Target, a Tsi6 domain-containing protein from Polyangiaceae: MARPLIASREEFFRMLAETSAELDDLVKREPTHPCWRGIQEQLRAMTFWSAQGDPTPEQQGRINIGLIVVRELEPAETPELADLNSRLHLLNYAWRYWPPGK

Starting design, a 70-residue minibinder: MEFDEEDKKKIEKRMKRMLKEWKEYYKDLDKDELAYYYRIRIDAWSAYASEKDAKFISNLFKKLFEEEFE

The site was a mostly helical face of the target, running from N64 to Y97 and including the loop from E74 to T78, with the N-terminal residues alongside. The binder's second helix lay across it, with I40 against the target's H89 and Y93, R41 reaching E74 and H89, D43 meeting R96 and Y97, and A44 and W45 resting on V70. Its first helix touched the target around R71, P75 and S86. All the structures and binding effects here were predicted by computation, and none was measured in a lab.

With R14K, M18L, E33N and Y37L applied to the starting design, predicted binding was enhanced. Binder R14 had hydrogen-bonded to the backbone of the target's V70 and R71, whereas K14 reached that of R71 and E74. L18 packed on the target's E74, which M18 had only grazed, and N33 picked up P4. L37 traded the tyrosine's hydrogen bond to the R3 backbone for nonpolar contact with P4 and L90. Elsewhere, binder R41 gained a hydrogen bond to S86, while Y25 and Y48 settled against T78 and L67. Closer packing may have helped, though no single replacement could be credited. All four were kept, and this mutant became the baseline.

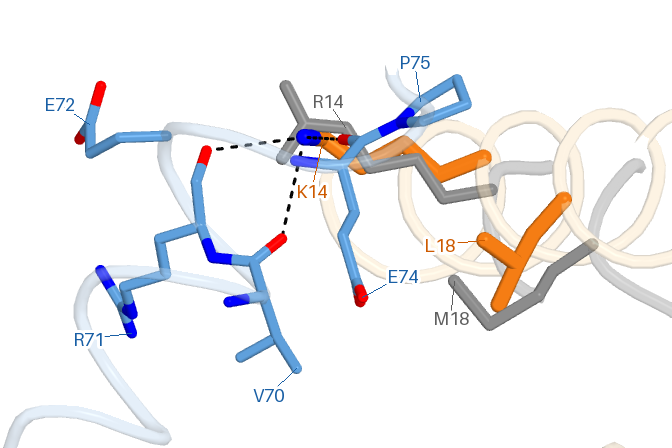
R14K and M18L near the target's V70, R71, E74 and P75, with old side chains in gray, new ones in orange and target residues in blue. Each close-up shows one of several predicted models, with close polar atoms joined by dashes; some don't hold up in repeat predictions, and the text doesn't count them.

When K14Q, E21D, Y26F and R41V were introduced into the baseline, predicted binding was greatly weakened. No reliable complex emerged, so there were no new contacts to inspect. The original side chains had all made polar links to the target: K14 to the R71 and E74 backbone, E21 to the A76 backbone, Y26 to S86, and R41 to E74, S86 and H89. Losing any of these could have mattered.

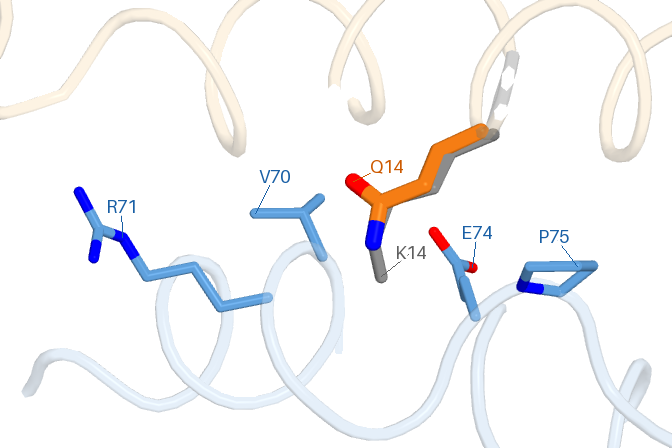
K14Q laid onto the baseline pose, beside the target's V70, R71, E74 and P75.

Should the binder carry R41D alone, the prediction went, its affinity would fall sharply. The arginine had formed a salt bridge with the target's E74, hydrogen-bonded to S86 and H89, and leaned on H89. The mutant had no convincing pose, probably because aspartate was too short to span those partners and had the same charge as E74.

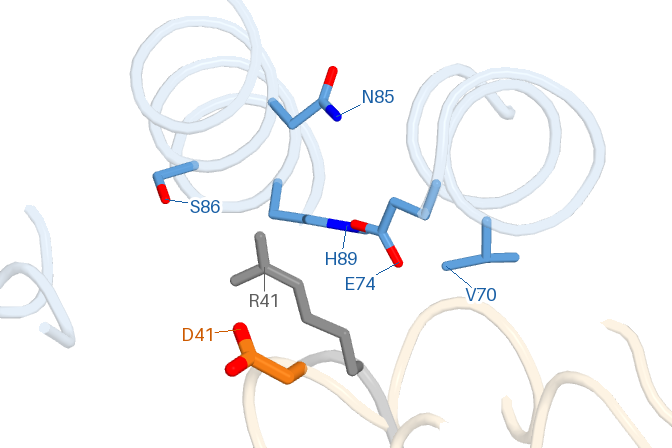
R41D among the target's V70, E74, N85, S86 and H89.

Against the target, R41K made for a much worse binder in the model. Lysine preserved the positive charge, yet the complex could not be placed with confidence. I took this to mean that charge was not enough: arginine's flat guanidinium group can donate hydrogen bonds in several directions, and lysine's single amino group may have been unable to serve the target's E74, S86 and H89 together.

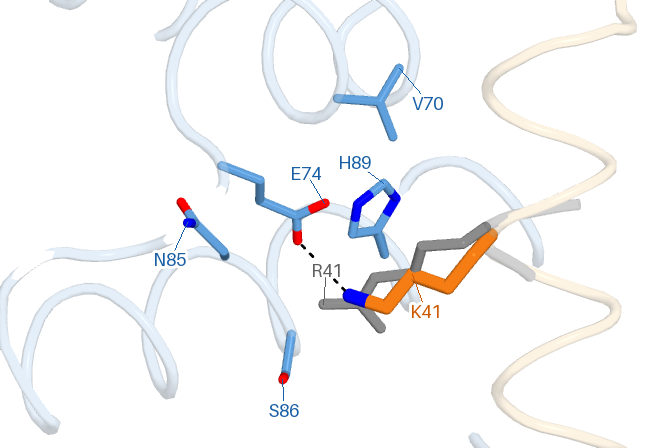
R41K with the target's E74, S86 and H89 nearby.

With E21F, Y25R, L29I and R39I applied, computed binding was reduced. F21 gave up the hydrogen bond to the target's A76 backbone and only brushed A82. Binder Y25 had covered T78, P79 and A82, but R25 hardly reached P79. I29 lost contact with the target's M1, and I39 lost a faint one with Y93. Binder Y26 and R41 also let go of S86. New contacts with the target's L5, V70 and G61 apparently did not make up for a looser first helix.

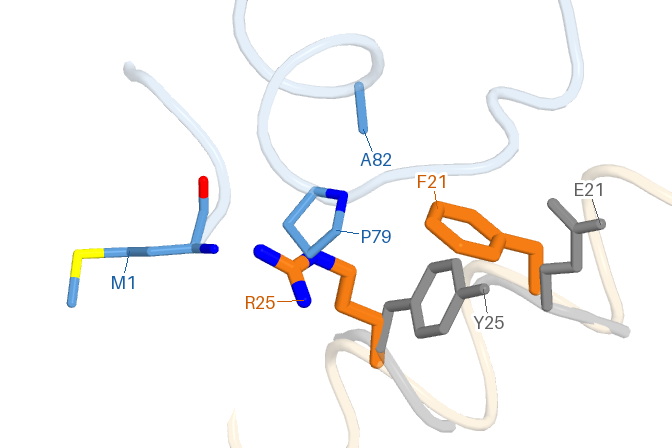
Y25R and E21F near the target's M1, P79 and A82, with the old binder laid onto the new pose.

When F3L, Y25R, D43N and A44R went into the baseline, modelled binding was severely weakened. No dependable pose remained. Binder F3 had scarcely touched the target, but Y25 had packed well, D43 had paired with the target's R96, and A44 had sat against G66 and V70. Neutralizing the aspartate and crowding the alanine's spot were both plausible causes, and this mutant could not separate them.

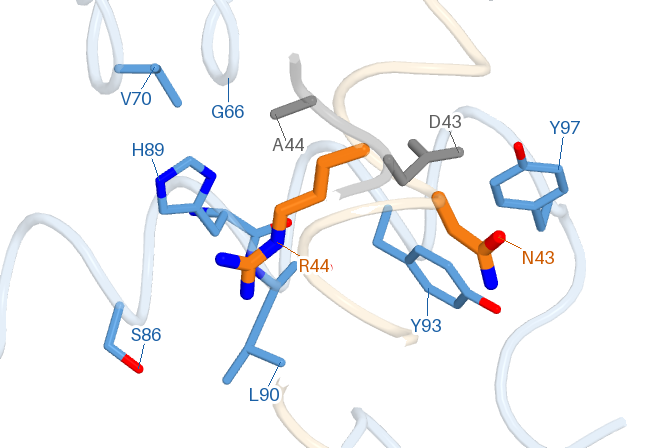
A44R and D43N with the target's G66, V70, H89, Y93 and Y97.

If the binder carried W45A, its affinity was expected to fall. The tryptophan on the second helix had lain over the target's V70 and R71, while alanine made only glancing contact with L67 and V70. Binder R41 gained packing on V70 and E74 but lost its hydrogen bond to H89, A44 came off V70, and E21 released the A76 backbone. The large ring seemed both to bury surface and to keep its neighbors in position.

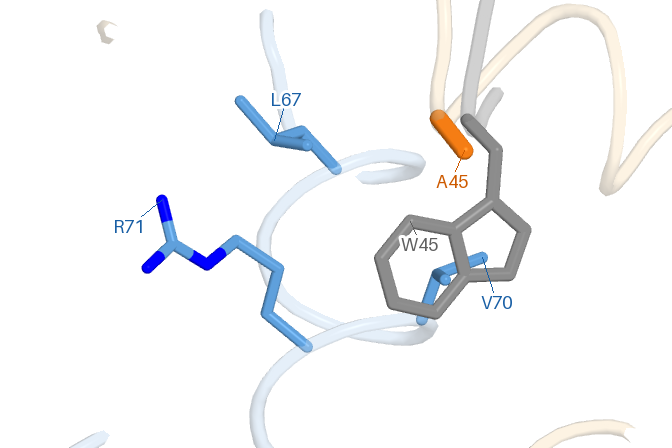
W45A opposite the target's L67, V70 and R71.

A44L made for a far poorer predicted binder against the target. The alanine had fitted against the target's G66 and V70, and with leucine there the model found no trustworthy arrangement. A glycine lets another helix approach very closely, so the likely trouble was a lack of room for anything bulky.

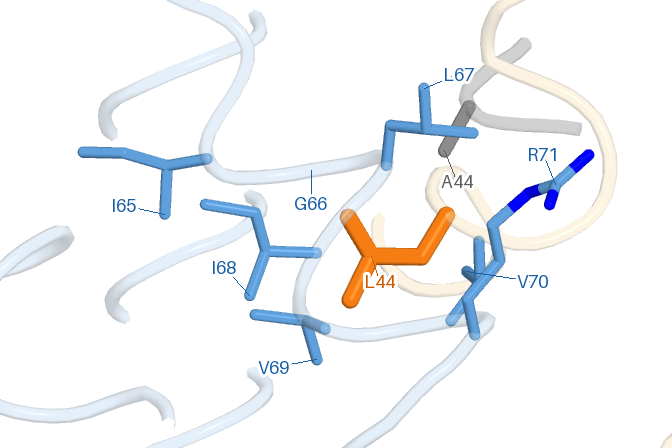
A44L laid onto the baseline pose, facing the target's G66, L67 and V70.

With F3Q, Y25M, L29F and A44L applied, binding was predicted to be greatly reduced. The complex was too uncertain to show what became of the binder's contacts at Y25, with the target's T78, P79 and A82, or at L29, with its M1. Since A44L had done as much harm alone, this said little about the other three replacements.

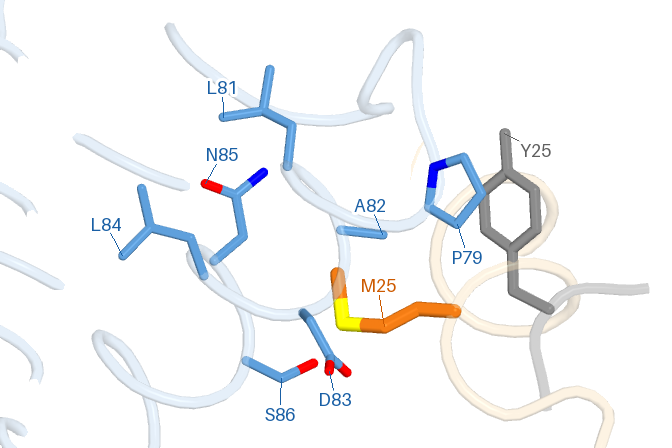
Y25M laid onto the baseline pose, near the target's P79, A82 and S86.

When W45Q was introduced, computed binding was drastically weakened. Glutamine offered a polar amide where the ring had covered the target's V70 and R71, and no credible pose resulted. That supported a need for a broad nonpolar surface here, although the contacts did not explain why glutamine fared worse than alanine.

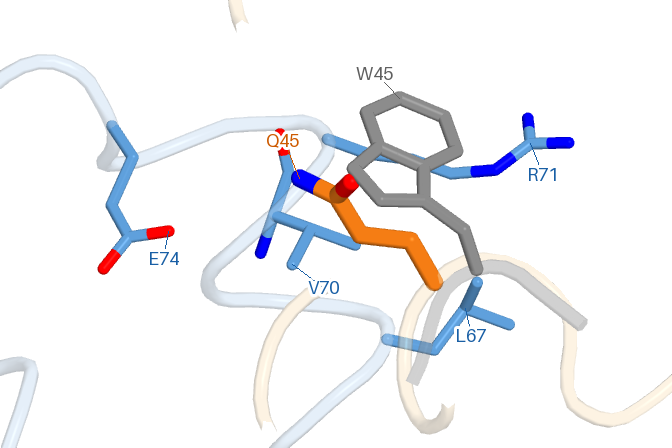
W45Q laid onto the baseline pose, beside the target's L67, V70, R71 and E74.

Were the binder to carry D43F, its predicted affinity would drop steeply. The aspartate had packed on the target's Y93 and Y97, hydrogen-bonded to Y97 and formed a salt bridge with R96. Phenylalanine might look like a natural partner for those tyrosines, but the mutant could not be docked convincingly. It could make neither polar interaction and may also have been too large.

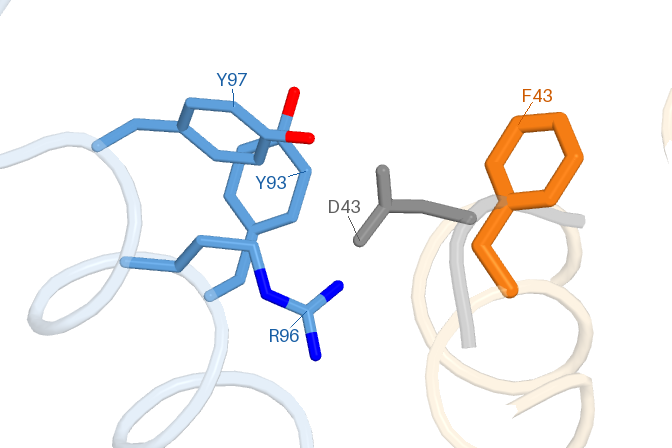
D43F laid onto the baseline pose, by the target's Y93, R96 and Y97.

Against the target, I40V made for an essentially unchanged binder in the prediction. Valine packed on the target's H89 and Y93 as isoleucine had, and binder Y36 added contact with L90. A slightly smaller branched side chain evidently sufficed, but with no clear gain the baseline kept I40.

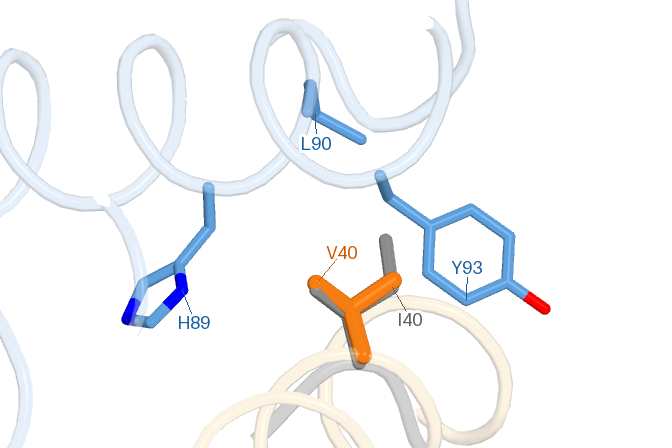
I40V against the target's H89, L90 and Y93.

With R41A applied, modelled binding was heavily reduced. Alanine removed the group that had linked the target's E74, S86 and H89, and the pose became unreliable. Because it brought neither bulk nor a repelling charge, this pointed to the arginine's own interactions as what the interface depended on.

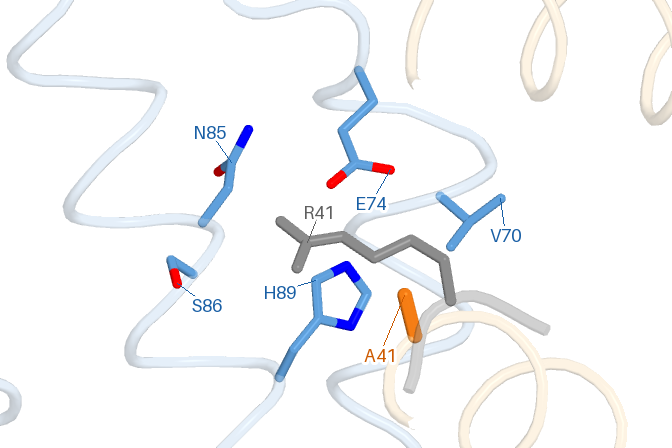
R41A across from the target's V70, E74, S86 and H89.

When R41Y was put into the baseline, predicted binding was much weaker. In principle tyrosine could stack on the target's H89 and donate a hydrogen bond, but no well-defined complex formed. A rigid, neutral ring was probably a poor stand-in for the salt bridge to E74.

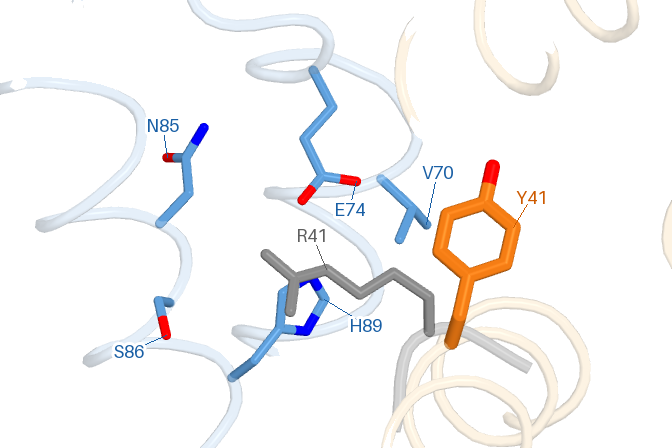
R41Y near the target's E74, N85, S86 and H89.

Should the binder carry L18F, E21A, A47L and Y48F, its affinity was predicted to fall. F18 extended its packing from the target's E74 to P75, and L47 pressed on R96, which A47 had only skimmed. However, A21 lost the hydrogen bond to the A76 backbone, and F48 kept L67 but left N64. Binder D43 also lost its salt bridge with R96, perhaps disturbed by L47, and R41 lost its hydrogen bond to H89. The added nonpolar contact seemed not to repay those losses.

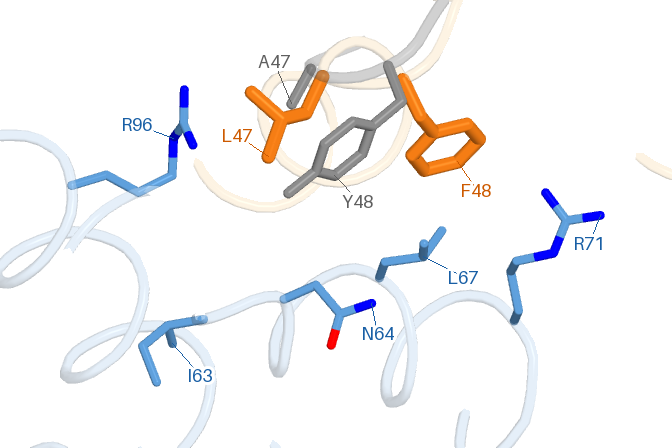
Y48F and A47L with the target's N64, L67, R71 and R96.

L18V made for about as good a binder against the target, by the calculation. Leucine had packed on the target's E74, and valine rested on the neighboring P75 instead. This spot on the first helix appeared to accept either contact. L18 stayed in the baseline.

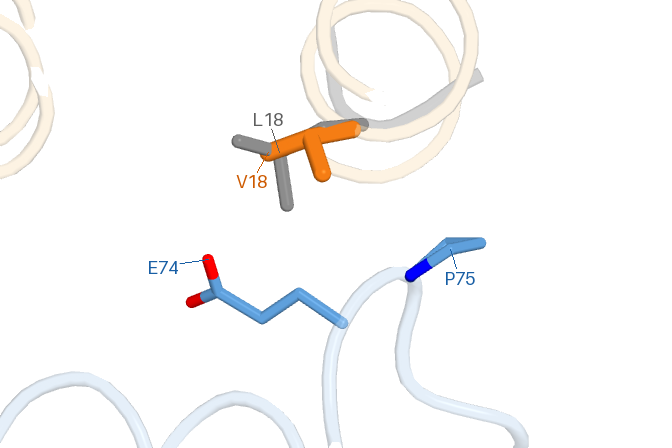
L18V beside the target's E74 and P75.

With K14L, E21M, L29K and R41I applied, expected binding was far lower. No secure pose was found. The replacements removed the side chains through which binder K14 and E21 had bonded to the target's backbone, and put a charge where L29 had met the target's M1. Going by the single mutants at position 41, losing the arginine was probably enough by itself.

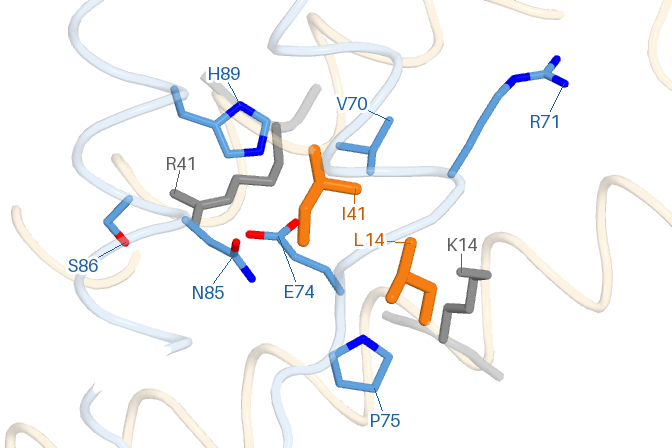
K14L and R41I laid onto the baseline pose, near the target's R71, E74, S86 and H89.

When R41H was introduced, binding was predicted to weaken greatly. Histidine can form hydrogen bonds, but it is shorter than arginine and mostly uncharged at neutral pH. It likely could not bridge the target's E74, S86 and H89, and the binding mode was left unresolved.

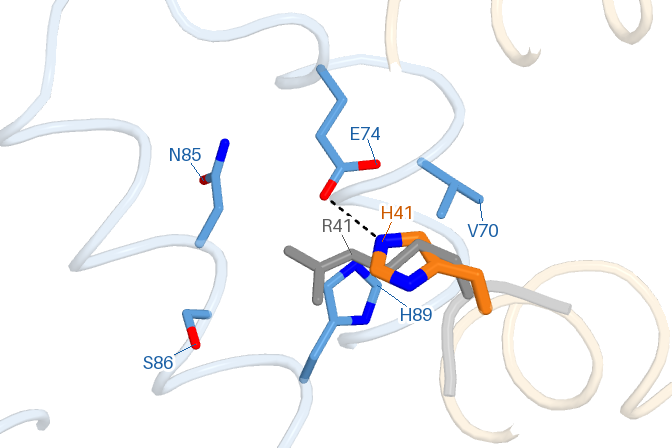
R41H surrounded by the target's V70, E74, S86 and H89.

If the binder carried K62E, its affinity was predicted to rise substantially. Position 62 lay on the binder's third helix, and neither residue there made steady contact with the target. Elsewhere, binder E21 gained packing on P75 and N33 lost it on P4, which hardly explained so large a change. An indirect effect on the binder's fold or charge distribution was possible, but only a guess. This mutant became the baseline.

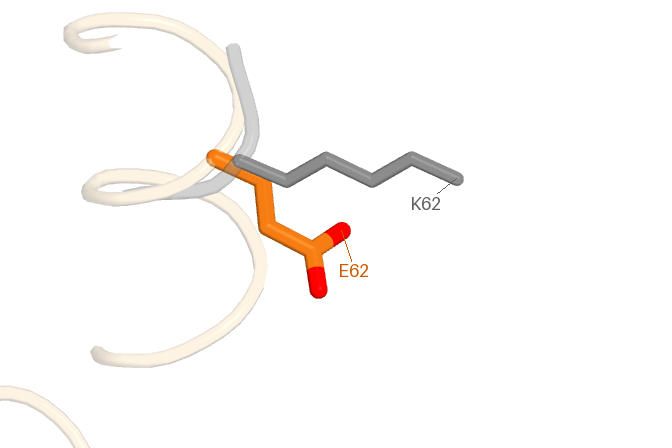
K62E, with no target residue close enough to be drawn.

The best design overall therefore carried R14K, M18L, E33N, Y37L and K62E. It had a confidently modelled interface and was predicted to bind far better than the starting design.

Final design: MEFDEEDKKKIEKKMKRLLKEWKEYYKDLDKDNLAYLYRIRIDAWSAYASEKDAKFISNLFEKLFEEEFE

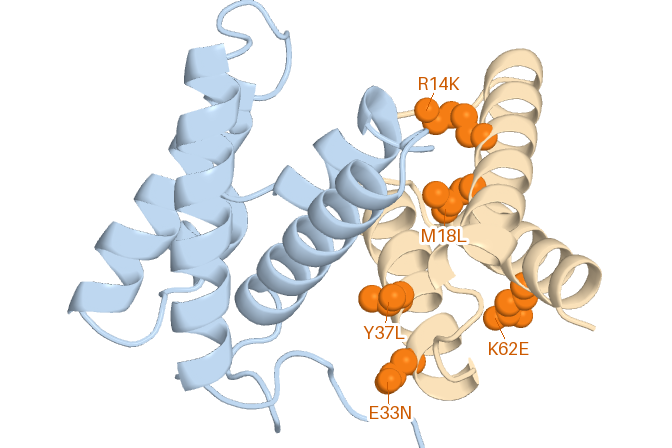
The whole final complex, with the target in pale blue, the binder in pale orange and the side chains that differ from the start as orange spheres.

What the predictions favored against this target was, above all, a closely fitted second helix. Binder position 41 needed arginine to join the target's E74, S86 and H89, and even lysine did not substitute. Position 43 favored aspartate facing R96 and Y97, position 44 a small alanine against G66 and V70, and position 45 tryptophan over V70 and R71. Either isoleucine or valine served at 40, against H89 and Y93.

Around that core, the favored design had binder L37 on the target's L5 and L90, K14 and E21 bonding to backbone between R71 and E77, Y25 over T78, P79 and A82, Y26 bonding to S86, and Y48 on N64 and L67. These were only ever changed in groups, so their individual worth remained uncertain. Leucine and valine both suited position 18, and glutamate was strongly preferred to lysine at 62, away from the interface. The things to avoid, by these predictions, were replacing R41, adding bulk at 44, stripping the ring from 45, and trading the polar contacts of D43 for a hydrophobic side chain.